# Editing a helical minibinder against a PilZ domain

The starting design is an 83-residue minibinder that rests its first and third helices against a PilZ domain protein from Tsuneonella.

Starting design: GNKEEPWWLKEAKKEYLKTLKKIIKFFEKSKNPKAGEKLKEAKKLEEKIKNAKTSKEFMASIQKDYFIVYLAYLEIKEKEEKQ

Target, possibly one domain of the full protein: MADERSEQRHPLDVWGYYRTSSGGKREVPIKDLSETGCRFYDKFSSLLPDMQISLRIETLGPFPATVRWQEDGYVGVEFEHRLYGPTFDHIRLRLSRQST

This is the structural model for those sequences.
Amino acid sequence: MADERSEQRHPLDVWGYYRTSSGGKREVPIKDLSETGCRFYDKFSSLLPDMQISLRIETLGPFPATVRWQEDGYVGVEFEHRLYGPTFDHIRLRLSRQST
Amino acid sequence: GNKEEPWWLKEAKKEYLKTLKKIIKFFEKSKNPKAGEKLKEAKKLEEKIKNAKTSKEFMASIQKDYFIVYLAYLEIKEKEEKQ
Repeated sequence: MADERSEQRHPLDVWGYYRTSSGGKREVPIKDLSETGCRFYDKFSSLLPDMQISLRIETLGPFPATVRWQEDGYVGVEFEHRLYGPTFDHIRLRLSRQST
Repeated sequence: GNKEEPWWLKEAKKEYLKTLKKIIKFFEKSKNPKAGEKLKEAKKLEEKIKNAKTSKEFMASIQKDYFIVYLAYLEIKEKEEKQ
């Protein structure tokens, strides 16, 4: 069983900002986050599985990530490098507007 | 082709360096003794970012170093704004 803290998705209220290789730039609300990935809403998204993005989360990053799925504007990505634990904690505990 | 330098790396370096330059300017102006110590770390990190060639080199080491400098910046800035 995976480590609950490191694999569990945590609901968040933070802004992401991603870039694509084609020059696309989008600001998106990130809905949950783990050390290995996140889910965000991207209305009218053109992102497809296996596409690579560069994602900045609030004031941190950008972090390279790969699109794993897209459905009805929701996009799930996997970070190419596990987030540094303290960076992940800072996003979740200090930068998120959710009180959880 | 050769994929040792991913497309995102050039733009990521720009974003990290832009923020880091602001942090360096803050440390240069600060009267807090810890800012002088962190200025050395920030300048070392700046060179490390400029010289990074691979995704692994950039993310495995620079991510940690950047967060440490960033957190020190926030701490010192917050104290100076209370004074």

Binder helix 1 lies across the target's strands around Arg19, Arg56 and Pro64, and over the loop carrying Pro62. Helix 3 follows the target from His81 and Tyr84 to the helix bearing Thr87 and His90. All structures and outcomes here are computed predictions, not lab measurements.

Every edit is to the binder, and each trial is built on and compared with the current lead, initially the starting design.

## 1. W8F + F67L

Binder Trp8 rests on target Pro64, while binder Phe67 sits against target Tyr84, Pro86, Thr87 and His90. The calculation disfavors the pair. Phe8 keeps the proline contact, but Leu67 no longer reaches the histidine, which binder Leu71 picks up. Leucine may cover this patch less well than a flat ring, though neither edit is isolated.

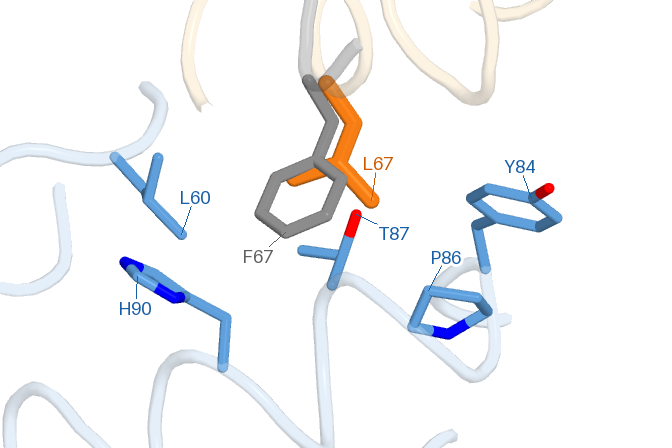
F67L, with the old side chain gray, the new one orange, and target Leu60, Tyr84, Pro86, Thr87 and His90 blue. In every panel, a dashed line is a polar contact in that particular model; a bond that most other predictions lack is treated as absent in the text.

## 2. A12F + M59K + Y70M

Binder Ala12 touches target Pro62, and Met59 lies against target Phe63, Pro64 and His81. Binder Tyr70 hydrogen-bonds to target Thr59 and meets Leu60 and His90. This combination is disfavored. The pose shifts and Phe12 gains contacts, but Lys59 only grazes target His81 and Met70 keeps just target Leu60. The losses on helix 3 probably outweigh the new ring.

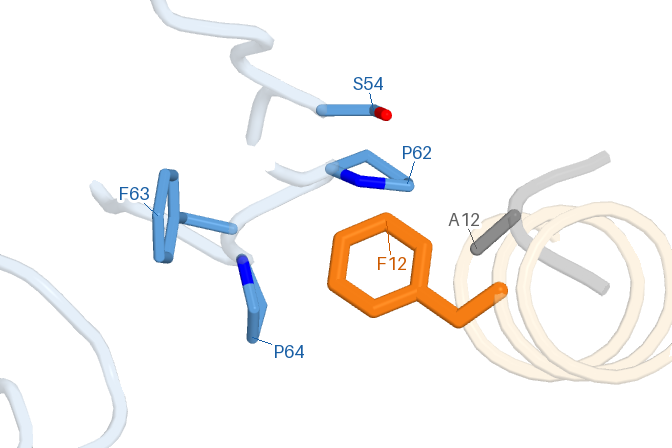
A12F beside target Ser54, Pro62, Phe63 and Pro64.

## 3. Y16S + Y66H

Binder Tyr16 covers target Gly61 and Pro62, and Tyr66 brushes target Thr59 and Leu60. The calculation is essentially indifferent, so the current lead stays. Ser16 retains a faint contact with the glycine, and His66 has no lasting partner. Neither tyrosine seems essential in this design.

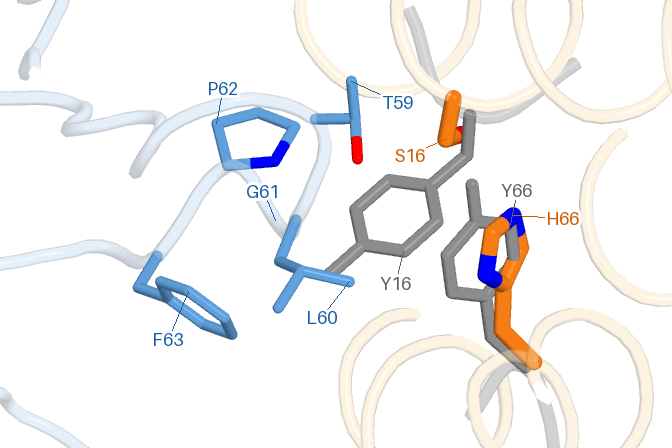
Y16S and Y66H along target residues Thr59 to Phe63.

## 4. E11N + Y66E

Both binder residues are peripheral, with Glu11 just reaching target Arg19 and Tyr66 skimming target Thr59 and Leu60. The edits are strongly disfavored. No reliable pose emerges, so there are no new contacts to explain why. Removing a negative charge near an arginine, or adding one near a leucine, could contribute.

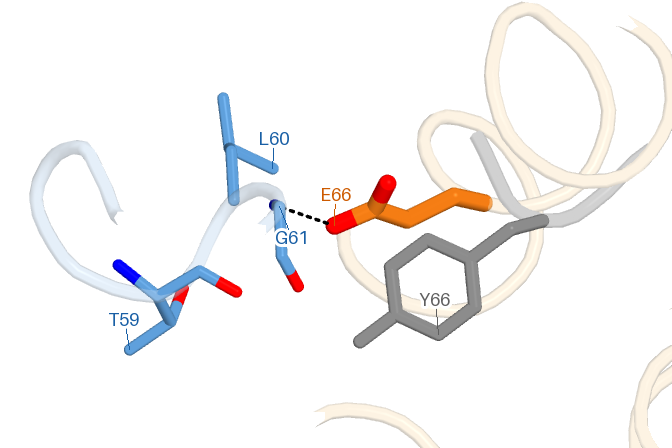
Y66E near target Thr59, Leu60 and Gly61.

## 5. E4F + I62V

Neither Glu4 nor Ile62 of the binder touches the target consistently. The calculation favors the pair, and both edits enter the current lead. Phe4 and Val62 also lack stable contacts. Elsewhere, binder Trp7 gains target Ser54 while binder Gln63 loses target Phe63, small changes that do not explain the improvement.

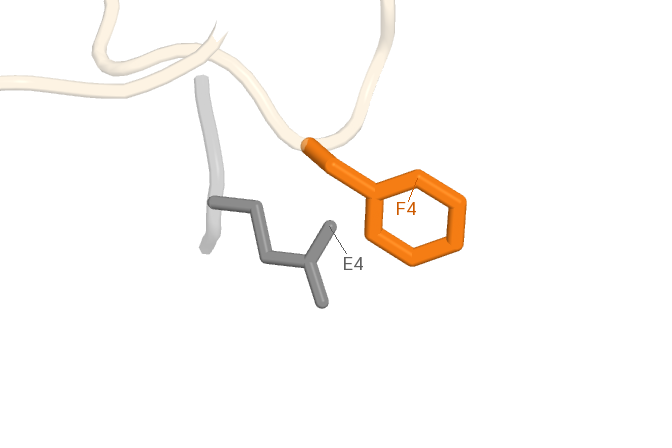
E4F, with no target residue close enough to be drawn.

## 6. E11A + A12W + F67V

Binder Glu11 and Ala12 lightly touch target Arg19 and Pro62, respectively. Binder Phe67 spans target Leu60, Tyr84, Pro86, Thr87 and His90. This set is heavily disfavored. In a shifted pose, Ala11 stays marginal and Trp12 spreads over the target's strands, hydrogen-bonding to Ser54. Val67 keeps only target Tyr84, suggesting that added bulk on helix 1 cannot compensate for uncovering this patch.

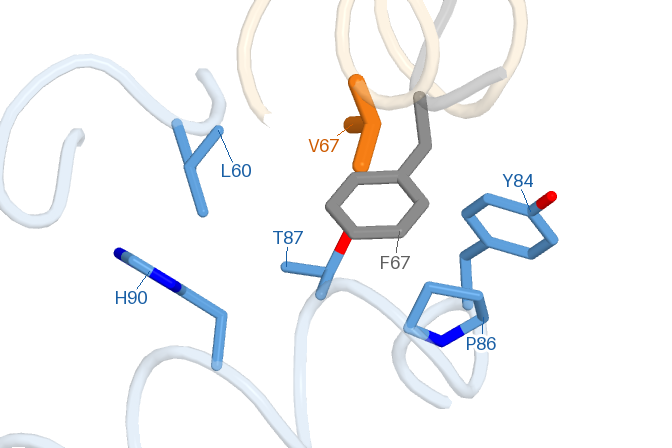
F67V among target Leu60, Tyr84, Pro86, Thr87 and His90.

## 7. A12G + Y16L + Y66L

Binder Ala12 and Tyr66 graze the target loop running from Thr59 to Pro62, where Tyr16 now hydrogen-bonds to the Pro62 backbone. The calculation disfavors the change. Leu16 touches the proline without that bond, Gly12 remains marginal and Leu66 has no stable contact. Since serine was tolerated at position 16 earlier, glycine's tendency to loosen helices may share the blame.

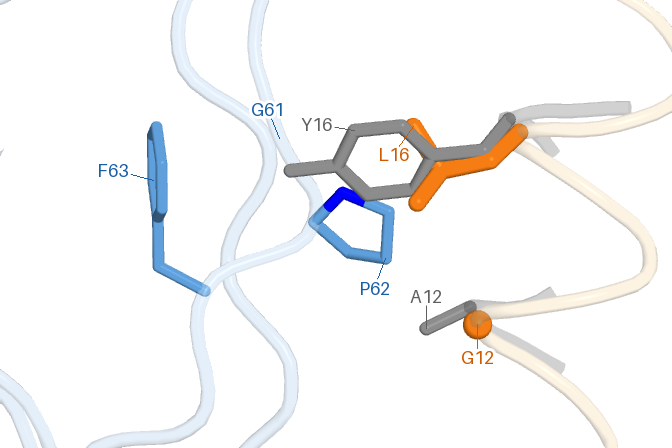
Y16L and A12G beside target Gly61, Pro62 and Phe63.

## 8. E15D + F67Y + L74Q

Binder Glu15 forms salt bridges with target Arg19 and Arg56. On helix 3, Phe67 occupies its usual patch and Leu74 brushes target His90. The trio is disfavored. Asp15, shorter by one methylene, loses both bridges, a plausible cost. Tyr67 gives up target Leu60 and hydrogen-bonds to His90 in place of binder Tyr70, while Gln74 falls out of contact.

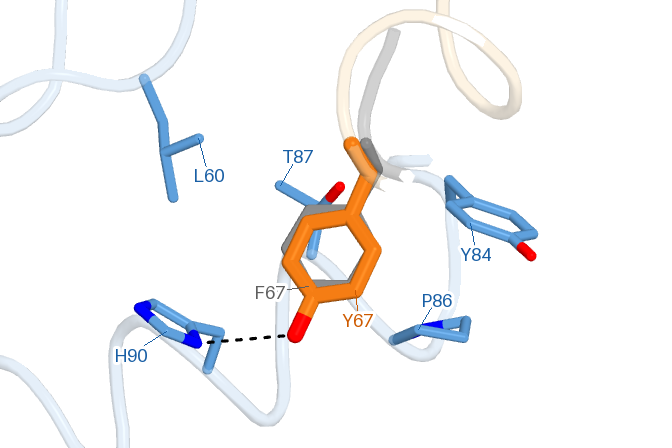
F67Y with target Leu60, Tyr84, Pro86, Thr87 and His90.

## 9. M59L + F67H

Binder Met59 leans on target Pro64 and His81, and Phe67 bridges target Leu60 and the stretch from Tyr84 to His90. The calculation disfavors these edits by a wide margin. Leu59 loses target Pro64, and His67 contacts only target Phe63, Tyr84 and Thr87. Binder Gln63 also loses its hydrogen bond to the target Tyr84 backbone. A branched chain and a smaller, polar ring together appear to seat helix 3 poorly.

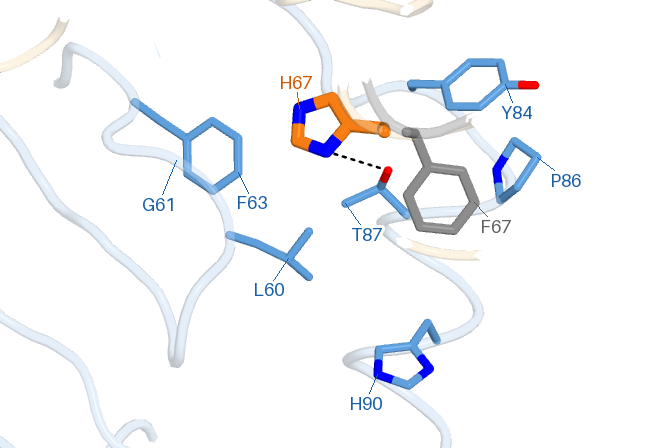
F67H with target residues including Leu60, Phe63, Tyr84, Thr87 and His90.

## 10. W7E + L74H

Binder Trp7 covers target Arg19 to Ser21 and Gln52 to Ser54, with a hydrogen bond to Gln52. Binder Leu74 just reaches target His90. The result is disfavored. Glu7 merely skims target Ser21 and His74 finds no regular partner. Binder Phe4 takes over part of the vacated surface, but probably cannot replace the broad indole ring.

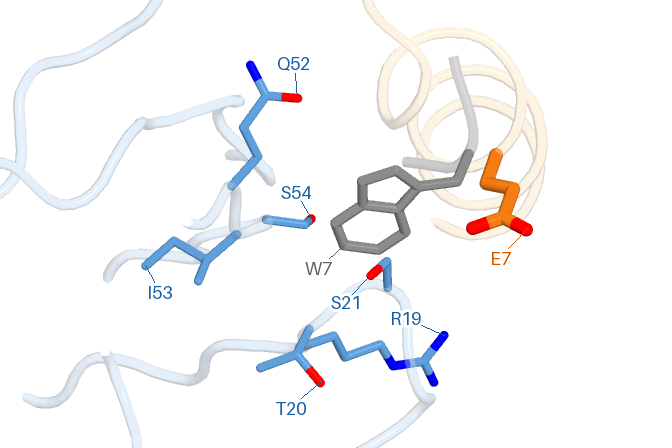
W7E over target Arg19 to Ser21 and Gln52 to Ser54.

## 11. W8Q + K64E + L74Y

Binder Trp8 contacts target Ser54 and Pro64, Lys64 lies along target Tyr84, and Leu74 grazes target His90. The calculation strongly disfavors this set. The pose moves, with Gln8 hydrogen-bonding to the target Ile53 backbone, Glu64 still on the tyrosine and Tyr74 against the histidine. Binder Gln63 loses its backbone bond. Removing the ring at position 8 may unsettle the fit, though the charge reversal could also matter.

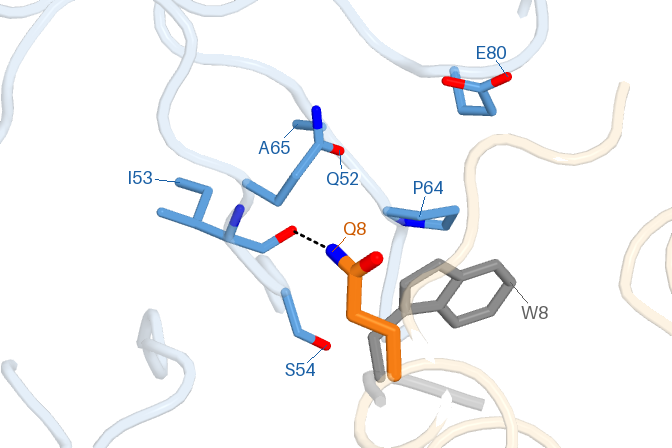
W8Q near target Gln52, Ile53, Ser54 and Pro64.

## 12. W8F + Y66Q + Y73M

Binder Trp8 sits on target Ser54 and Pro64, Tyr66 brushes target Thr59 and Leu60, and Tyr73 has no regular contact. This combination is favored by the calculation and becomes the current lead. Phe8 keeps the old contacts and adds target Pro62 and Phe63, while Gln66 and Met73 stay off the interface. Binder Met59 and Gln63 also gain target Phe63, and Phe4 reaches target Ile53.

The smaller ring may let both helices settle. However, W8F was part of a disfavored pair in trial 1, so the accompanying edits matter and it cannot take sole credit.

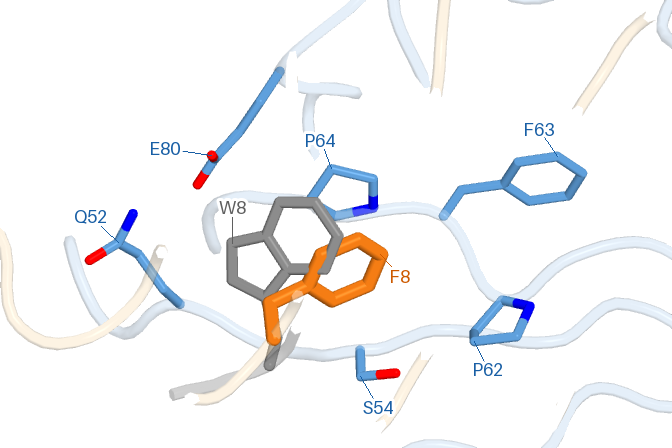
W8F with target residues including Ser54, Pro62, Phe63 and Pro64.

## 13. W7F + E11K + M59P

Binder Trp7 covers target Arg19 to Ser21 and Ser54, and Glu11 now forms a salt bridge with that arginine. Binder Met59 meets target Phe63, Pro64 and His81. The edits are sharply disfavored. In an altered pose, Phe7 hardly reaches the target, Lys11 puts a positive charge beside the arginine, and Pro59 keeps only target Pro64. Lost coverage, repulsion and helix strain are all plausible causes.

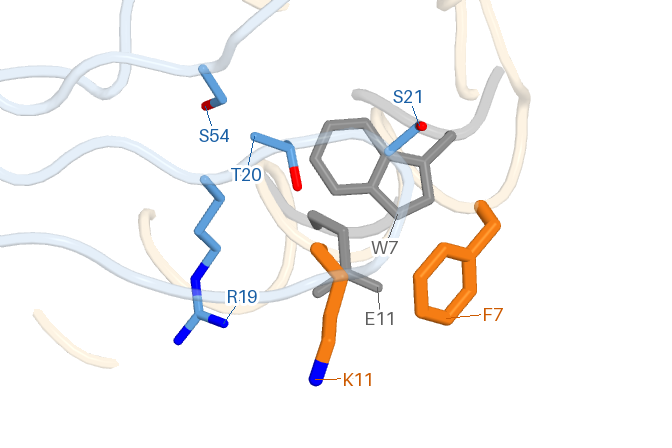
W7F and E11K beside target Arg19, Thr20, Ser21 and Ser54.

## 14. T19V + K64W + L74F

Binder Thr19 and Leu74 lightly touch target Thr59 and His90, respectively, and Lys64 rests against target Tyr84. The calculation heavily disfavors the set. None of the replacements holds a contact, and binder Tyr16 loses its hold on target Pro62. Extra hydrophobicity seems to offer little when the side chains fail to meet the surface.

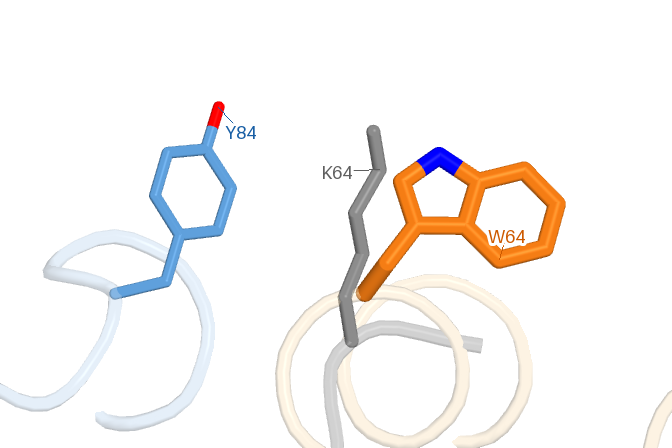
K64W next to target Tyr84.

## 15. E11N + Q63N

Binder Glu11 pairs with target Arg19. Binder Gln63 touches target Phe63 and Leu83 and hydrogen-bonds to the Tyr84 backbone. This pair is strongly disfavored. Asn63 keeps that bond and adds others to target Arg82 and Thr87, but leaves target Phe63. Asn11 loses the salt bridge, and binder Tyr16 loses its loop contacts. The added hydrogen bonds apparently do not repay these losses.

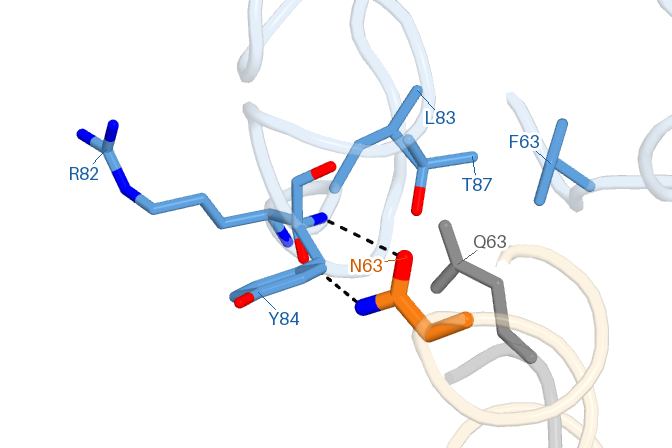
Q63N among target Phe63, Arg82, Leu83, Tyr84 and Thr87.

## 16. F8T + Y16W

Binder Phe8 nestles against target Ser54 and Pro62 to Pro64. Binder Tyr16 covers target Gly61 and Pro62, bonding to the latter's backbone. The calculation disfavors the edits by a large margin. Trp16 expands its contacts and hydrogen-bonds to both loop residues, but Thr8 touches only target Gln52 and Pro64, and binder Phe4 loses its footing. The likelier cost is threonine, which is small and a poor helix former.

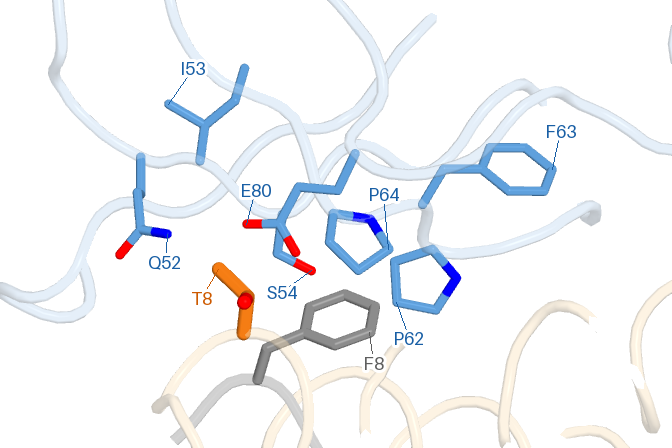
F8T with target residues including Gln52, Ser54, Pro62, Phe63 and Pro64.

## 17. F4I + E11Q + I68V

Binder Phe4 now lies on target Gln52, Ile53 and Pro64, Glu11 pairs with target Arg19, and Ile68 skims target Tyr84. The combination is heavily disfavored. Ile4 and Val68 make no lasting contact, while Gln11 touches the arginine without a charge to offer. Although binder Glu15 picks up that salt bridge, the missing ring or carboxylate probably still matters.

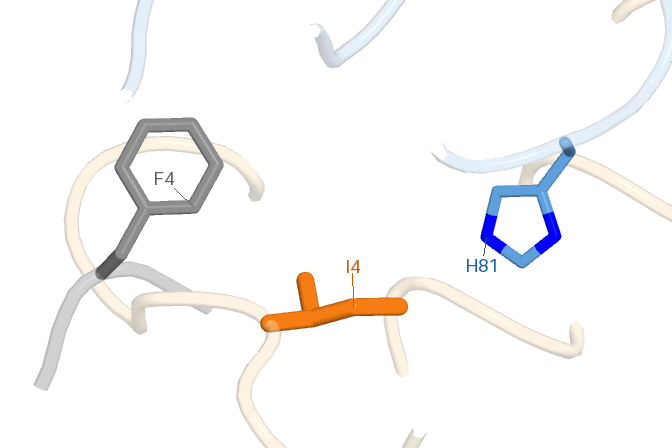
F4I, with the old binder laid onto the new pose and target His81 drawn.

## 18. F4L + F8A + F67L

Binder Phe4 and Phe8 flank target Pro64, and Phe67 covers target Leu60, Tyr84, Pro86, Thr87 and His90. The calculation strongly disfavors replacing them. The binder can no longer be placed with confidence, so no contacts can be read. Stripping rings from both helices presumably removes too much complementary surface.

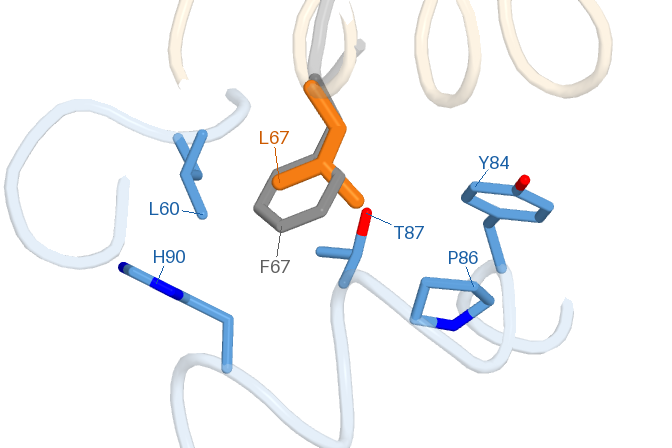
F67L with target Leu60, Tyr84, Pro86, Thr87 and His90.

## 19. Q63I + Y70W

Binder Gln63 hydrogen-bonds to the target Tyr84 backbone beside Phe63 and Leu83. Binder Tyr70 bonds to target Thr59 and leans on Leu60. The pair is disfavored. Ile63 retains target Phe63 and Trp70 retains target Leu60, but both hydrogen bonds disappear. Nonpolar contact alone seems an incomplete substitute at one or both positions.

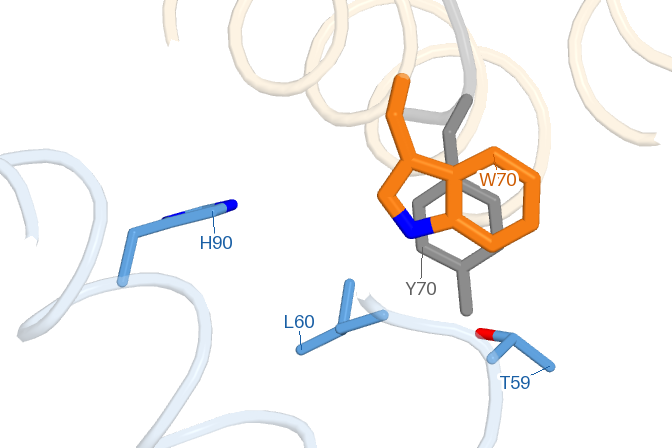
Y70W beside target Thr59, Leu60 and His90.

## The resulting design

The best design comes from trial 12 and carries E4F + W8F + I62V + Y66Q + Y73M. The calculation strongly favors it over the start and predicts its interface with confidence.

Final sequence: GNKFEPWFLKEAKKEYLKTLKKIIKFFEKSKNPKAGEKLKEAKKLEEKIKNAKTSKEFMASVQKDQFIVYLAMLEIKEKEEKQ

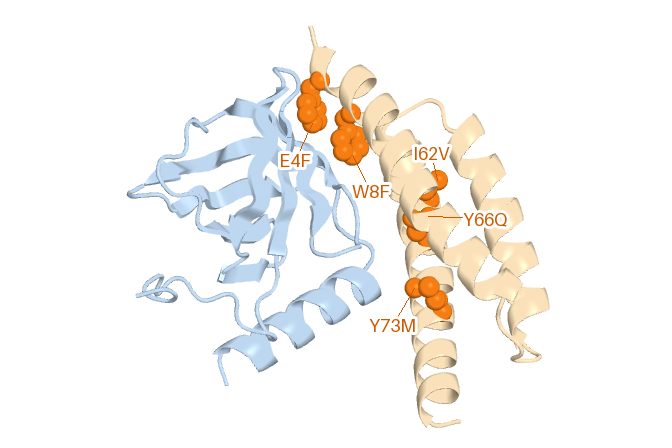
The whole final complex, with the target pale blue, the binder pale orange and side chains that differ from the start as orange spheres.

## What this target wants from a binder

Every trial combines edits, so preferences at single positions are inferences.

On binder helix 1, the predictions favor an aromatic cluster over the target's strands: Phe4 by target Ile53 and Pro64, Trp7 across target Arg19 to Ser21, and Phe8 between target Ser54 and Pro62 to Pro64. Beside it they favor glutamates at binder positions 11 and 15, with the charge and reach to pair with target Arg19 and Arg56. Binder Tyr16 adds a bond to the target Pro62 backbone, though serine is tolerated there in the starting design.

On helix 3, the predictions favor flexible, nonpolar Met59 against target Phe63, Pro64 and His81, and Phe67 across the patch from target Leu60 to Tyr84 and His90. Every set that replaces either residue is disfavored. Around them, binder Gln63 and Tyr70 supply hydrogen bonds to the target Tyr84 backbone and Thr59, and Lys64 lies along target Tyr84. Binder positions 62, 66 and 73 make no stable contact in the final design and accept some change.

The predictions argue against small or polar replacements for the rings at binder positions 4, 7, 8 and 67, against neutralizing or reversing Glu11, and against shortening Glu15. Large rings at binder position 12 accompany shifted, disfavored poses. New contacts are best judged by what they displace, since extra bulk or hydrogen bonds repeatedly fail to rescue designs that give up these central interactions.